Interviewer: The target is a radical SAM protein from the TACK group, possibly just one domain of it: MGTGERWSVGPDVVRLARKLALGCRLYFSGDALNSEGRKLFEEMARKLIYEHPELKGVVTRARRNPTLCNVLKVLERVLGEEAEKLVREGVEGPYAW

The starting binder is a nanobody, numbered sequentially along its chain: QVQLQESGGGLVQPGGSLRLSCAASGRISSDSWTSWFRQAPGKEREFVAVASESMSDIFYADSVQGRFTVSRDDAKNTVYLQMNSLKPEDTAVYYCAIWDFDVRVGLAVYWGQGTQVTVSS

Structure prediction before any mutation:
């Protein structure tokens, strides 16, 4: 968890998180990550845990059960309030693309 | 920066087919999505399709599912929209767009100029 004066997450982690959040219709099948979504999530998760080992718990829960809800909890740690907005845009707004 | 130009539109009878092309004037980032939108007269622009960077995941609007197919030819740096079983309600200007995630801040979206598709008996 980021503390002090600045939260720091690498740009690759942020990019992957935005792709997953905005791309819910591409990367989820039913309620869970599909094959391509799991590849993106794992790439992001490995980089995230390297930078922030304290997030291993929330990442492990999403690895075990990669529902949108569990994945979103990880994305919120990376993107903050932007995560839910992007997920909503990717799920509810085909015209927002 | 990528510049996009659509082509392949035209006048077609109901039930007919058209293939739209979207030629890019630069390298399409490996970290980008390609998409199609359309806009009918007097209506808001509407989503048609989006494909992941690998083209392994493609999402279509309900109104075109099963009739339209997105594909890409990397050698020609071109994205295609194959439109089959066309209906009058498919009449619109069709736009391609590229969503480039390979940027340091936010997301870059590049739009083509559009190509007219008219489905009329």

How does it sit?

Designer: All structures and binding outcomes here are computed, with no measurements behind them. The binder's Trp33 and Phe101 lie against a target helix bearing Lys19 and Leu22, and its Asp31 forms salt bridges with target Arg15 and Lys19. CDR2 reaches target Leu26 and Glu36, while binder Phe37, Val50 and Trp99 meet the target's C-terminal loop.

Interviewer: Take Ser56Arg, in CDR2, where the serine hydrogen-bonds to target Glu36. What is the predicted effect on binding?

Designer: Improvement. This becomes the working design. The hydrogen bond goes and the arginine sits near the target's like-charged Lys39, so the contacts don't explain the gain. A positive charge may suit the vicinity of Glu36.

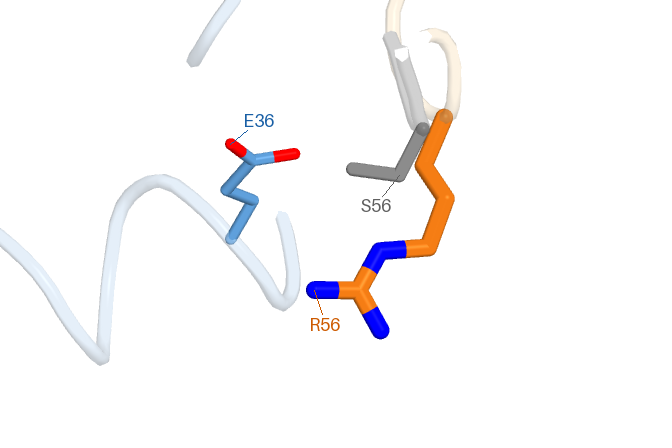
Ser56Arg beside target Glu36, with the old side chain gray, the new one orange and target residues blue. Each close-up shows one of several predicted models, with close polar atoms joined by dashes; the text goes by what most predictions agree on, which may be fewer bonds.

Interviewer: Its neighbor Asp57 touches target Leu26 and Glu36 and hydrogen-bonds to Asn34. Would Asp57Ala be preferred over the working design?

Designer: Yes, it is predicted to bind better, and it is kept. Alanine loses the hydrogen bond but still touches Leu26 and Glu36, and binder Arg56 now rests against Glu36 too. Removing a negative charge beside that glutamate probably relieves repulsion.

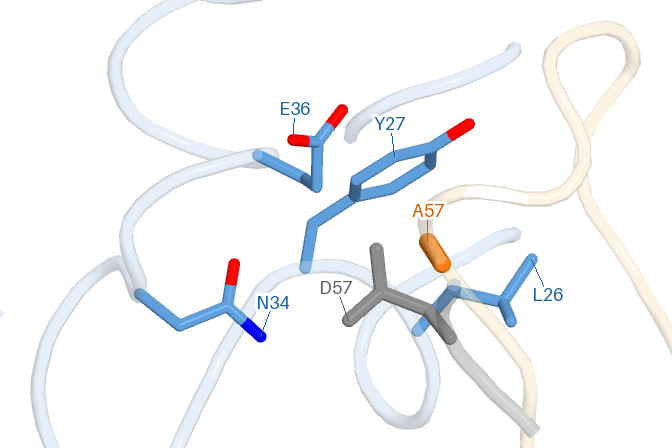
Asp57Ala with target Leu26, Tyr27, Asn34 and Glu36.

Interviewer: In CDR3, Leu107 only grazes target Leu22. Is Leu107Val likely to strengthen binding?

Designer: No, it is probably neutral, so leucine stays. Valine grazes the same residue, and binder Val103 loses touch with target Arg15. The position seems too peripheral for this trim to matter.

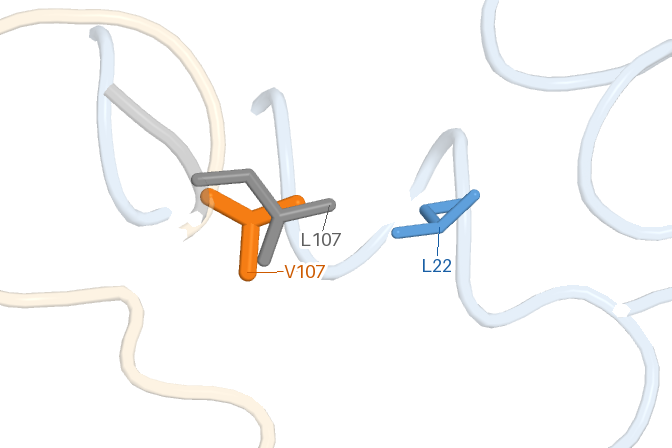
Leu107Val near target Leu22.

Interviewer: Val50, in CDR2, sits against target Leu26 and Trp97. What does the model make of Val50Ala?

Designer: A steep decline in predicted binding, so valine stays. The mutant has no reliable docked position. Losing two methyl groups plausibly leaves a gap between hydrophobic surfaces.

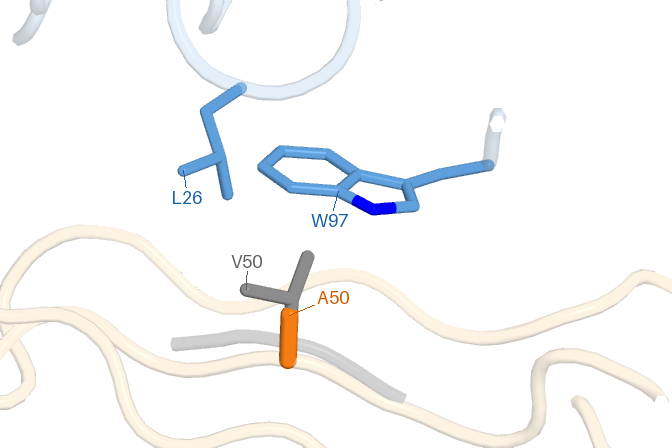
Val50Ala, overlaid on the earlier pose, with target Leu26 and Trp97.

Interviewer: Ser52, also in CDR2, lightly brushes target Leu26 and Tyr27. Would Ser52Ile be favored?

Designer: No, neither is predicted to bind better, and the change is set aside. Isoleucine settles against target Tyr27 and a few contacts appear elsewhere, but others vanish, including binder Trp33's hydrogen bond to that tyrosine. Gains and losses may cancel.

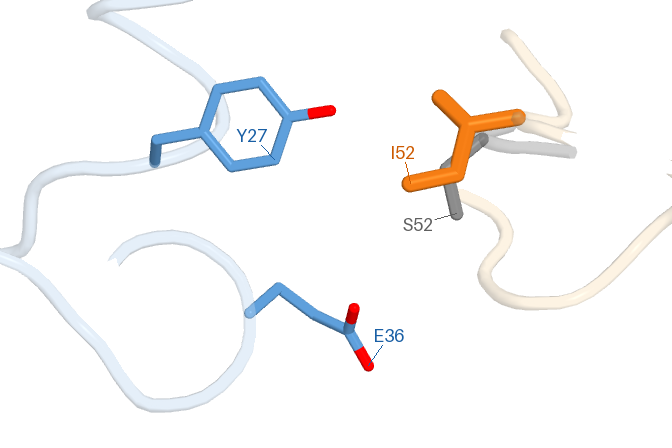
Ser52Ile with target Tyr27 and Glu36.

Interviewer: Phe101, in CDR3, lies across target Arg15, Lys19 and Leu22. Is Phe101Gln likely to help?

Designer: No, it is expected to weaken binding greatly, and it is dropped. The model finds no convincing way to seat this mutant. The ring probably covers the leucine and the hydrocarbon stems of the two basic residues, which a smaller, polar amide would do poorly.

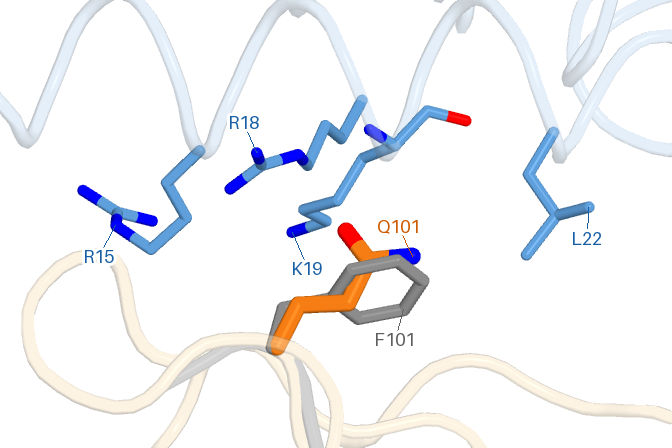
Phe101Gln, overlaid on the earlier pose, with target Arg15, Arg18, Lys19 and Leu22.

Interviewer: Back to Val50 and its target partners, Leu26 and Trp97. What is the predicted consequence of Val50Phe?

Designer: Essentially none, so valine remains. The ring meets target Tyr95 instead, while binder Asp31 gains a backbone hydrogen bond to target Lys19 and binder Glu53 bonds to target Tyr27. Together with the alanine result, this suggests the site needs some hydrophobic bulk but doesn't reward extra.

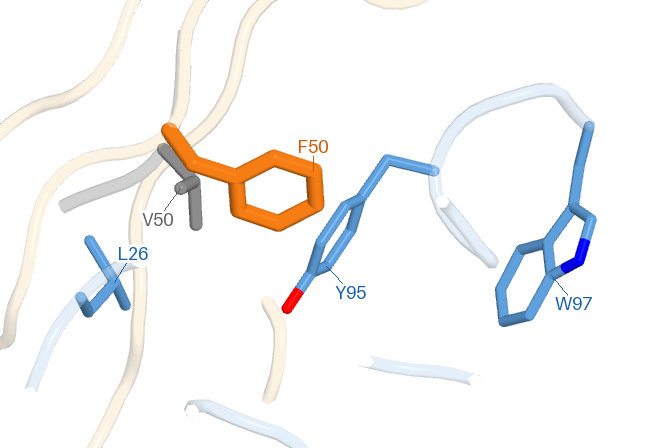
Val50Phe with target Leu26, Tyr95 and Trp97.

Interviewer: Val103, in CDR3, touches target Pro11 and Arg15. Would Val103Asp be preferred?

Designer: No, the two are predicted to bind about equally, and valine stays. Aspartate makes no lasting contact with the target, even with Arg15 to pair with. The valine's contacts apparently contribute little.

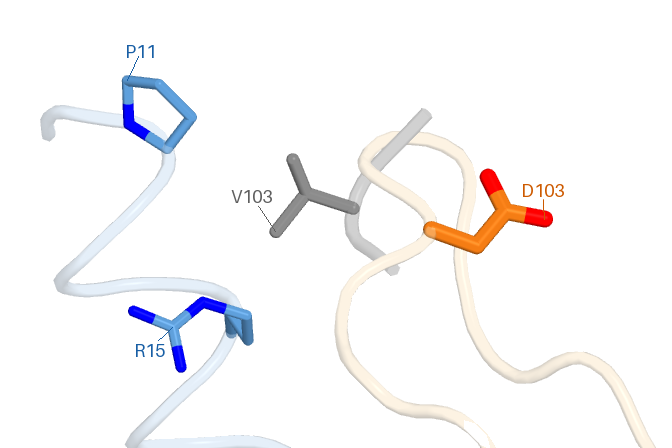
Val103Asp near target Pro11 and Arg15.

Interviewer: Phe101Tyr adds a hydroxyl to the ring lying on target Arg15, Lys19 and Leu22. Is that likely to strengthen binding?

Designer: No, it probably weakens it, so phenylalanine is retained. Tyrosine keeps Lys19 and Leu22 but trades Arg15 for Arg18, and binder Ala57 leaves target Leu26. The Asp31 and Glu53 hydrogen bonds appear again without rescuing it. Both substitutions suggest this patch prefers a wholly nonpolar side chain.

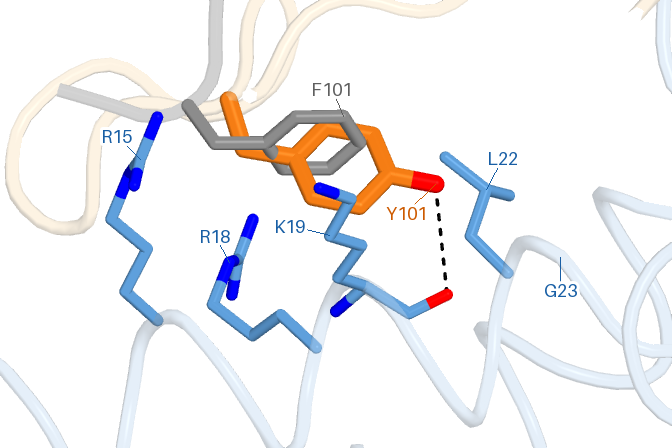
Phe101Tyr with target Arg15, Arg18, Lys19, Leu22 and Gly23.

Interviewer: And Val103Tyr, replacing the valine against target Pro11 and Arg15? A verdict on the predicted effect?

Designer: None. The working design stands. Tyrosine touches only Pro11, and binder Trp99 loses contact with target Trp97. With both an acid and an aromatic tolerated, this looks like a permissive edge of the interface.

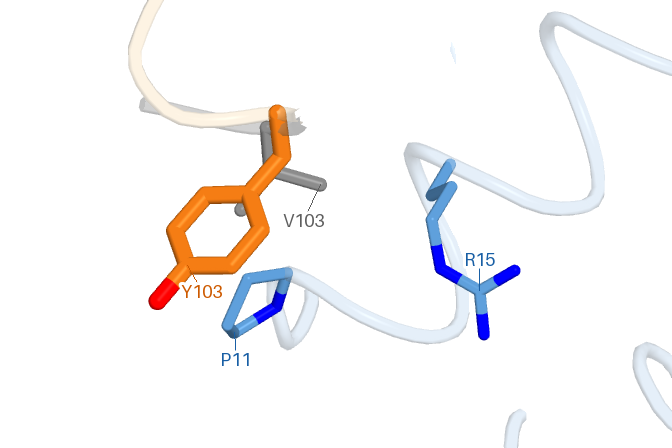
Val103Tyr near target Pro11 and Arg15.

Interviewer: Ile58, in CDR2, has only glancing contact with target Leu26. Would Ile58Met be favored?

Designer: No, the prediction has them about level, so isoleucine stays. Methionine is just as marginal to Leu26, which probably leaves little to gain or lose.

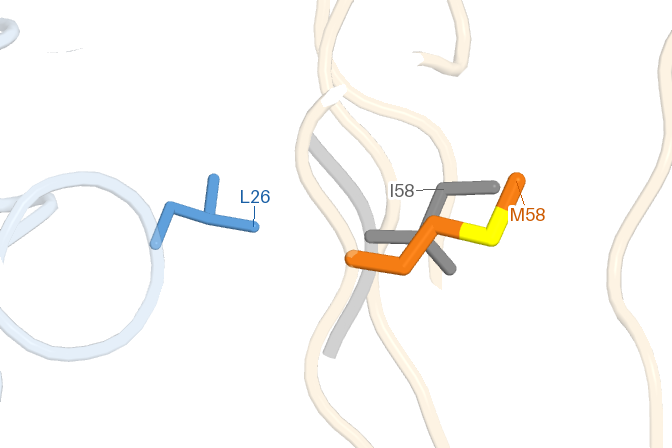
Ile58Met near target Leu26.

Interviewer: Ala108, in CDR3, has no stable contact with the target. Is Ala108Ser likely to strengthen binding?

Designer: Yes, likely, and it joins the working design. Serine makes no stable contact either. Binder Asp31 gains its backbone hydrogen bond to target Lys19, and binder Glu53 its bond to target Tyr27, but both also appear in mutants that don't improve. An indirect effect on loop shape is possible, though the contacts leave the cause open.

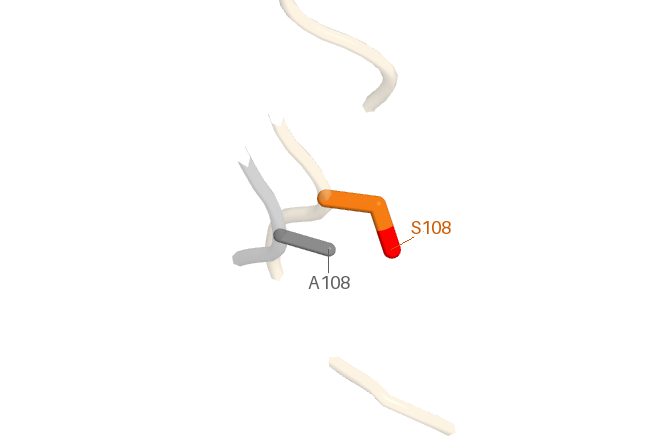
Ala108Ser, with no target residue close enough to draw.

Interviewer: Ser54, in CDR2, hydrogen-bonds to target Glu36. What is the predicted consequence of Ser54Pro?

Designer: A decline, so serine stays. Proline cannot donate that bond and merely skims target Lys19. Binder Glu53 loses its salt bridge to Lys19 and its bond to target Tyr27, and Asp31's backbone bond goes too. The rigid ring may bend the loop away from its partners.

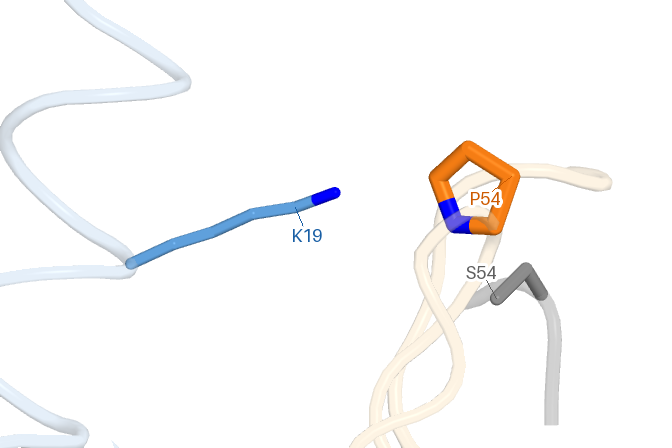
Ser54Pro near target Lys19, with the earlier binder overlaid on the new pose.

Interviewer: Arg56 now rests against target Glu36, near Lys39. Would Arg56Lys be preferred?

Designer: No, neither has the predicted edge, and arginine is kept. Lysine has the same neighbors, while target Trp97 exchanges binder Val50 for Trp111. A long, positively charged side chain seems to matter more than which one it is.

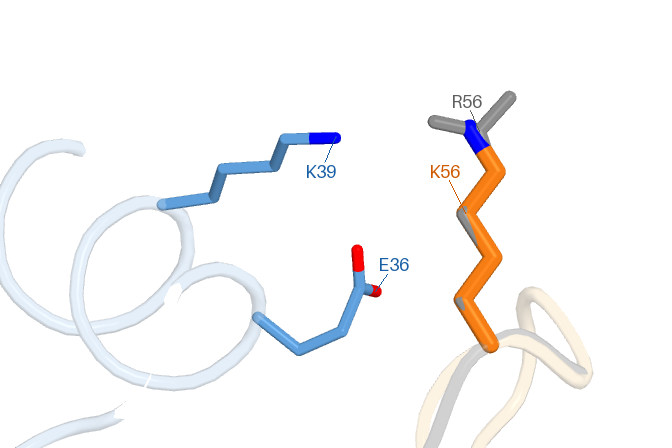
Arg56Lys with target Glu36 and Lys39.

Interviewer: Ser52 at this point brushes target Leu26, Tyr27 and Glu36. Is Ser52Thr likely to help?

Designer: Yes, binding is predicted to improve, and the change is adopted. Threonine lies against target Tyr27, and binder Asp31 packs against target Arg15 while losing its backbone bond to Lys19. At the target's loop, binder Trp33 moves from Trp97 to Val91, Val50 leaves Trp97, and framework Arg45 picks it up. Isoleucine reaches Tyr27 too, without benefit in an earlier design, so threonine's smaller size or its hydroxyl may be what counts.

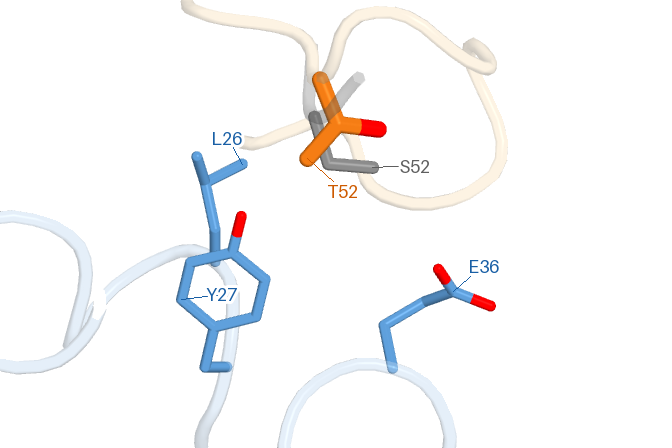
Ser52Thr with target Leu26, Tyr27 and Glu36.

Interviewer: Trp99, in CDR3, now sits against target Val91 and Ala96. What does the model say of Trp99Ala?

Designer: A decline in predicted binding, so tryptophan stays. The binder shifts position and alanine meets target Trp97. Binder Trp33 and Phe47 let go of target Val91, turning to Trp97 and Tyr95 respectively. The large indole probably helps hold the target's loop in one arrangement.

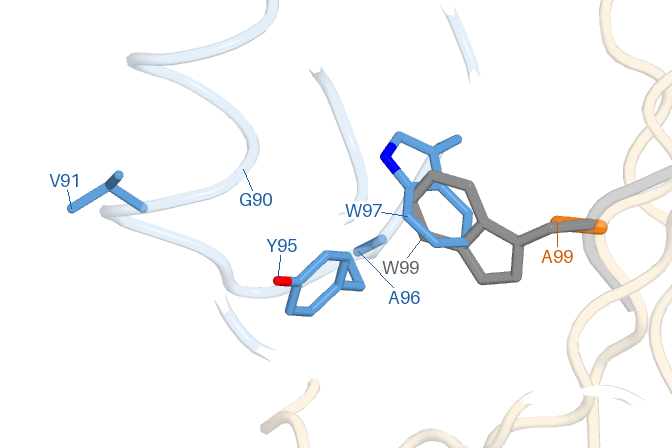
Trp99Ala with target Gly90, Val91, Tyr95, Ala96 and Trp97.

Interviewer: Which design comes out best overall?

Designer: The one combining Ser52Thr, Ser56Arg, Asp57Ala and Ala108Ser. It is predicted to bind far better than the start, with a confidently modelled interface in which binder Arg56 forms a salt bridge with target Glu36. Its sequence is: QVQLQESGGGLVQPGGSLRLSCAASGRISSDSWTSWFRQAPGKEREFVAVATESMRAIFYADSVQGRFTVSRDDAKNTVYLQMNSLKPEDTAVYYCAIWDFDVRVGLSVYWGQGTQVTVSS

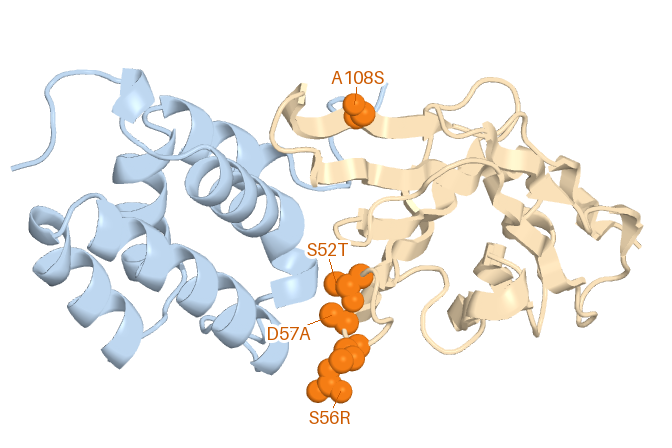
The whole final complex, with the target pale blue, the binder pale orange and side chains that differ from the start as orange spheres.

Interviewer: So what does this target want from a binder?

Designer: The predictions favor nonpolar cover for the helix running through Arg15, Lys19, Leu22 and Leu26. On the binder, that means phenylalanine at 101 and a hydrophobic side chain with at least valine's bulk at 50, plus tryptophan at 99 against the target's C-terminal loop. Binder Trp33 and Asp31 also make central contacts, though neither is varied here.

Around target Glu36, they favor arginine or lysine at binder position 56, a small uncharged residue at 57 and serine at 54. Threonine suits 52, against target Tyr27, and serine at 108 helps for unclear reasons, while 58, 103 and 107 tolerate the changes tried. The predictions argue against an acid at 57, proline at 54, polar groups at 101, and shrinking 50 or 99 to alanine.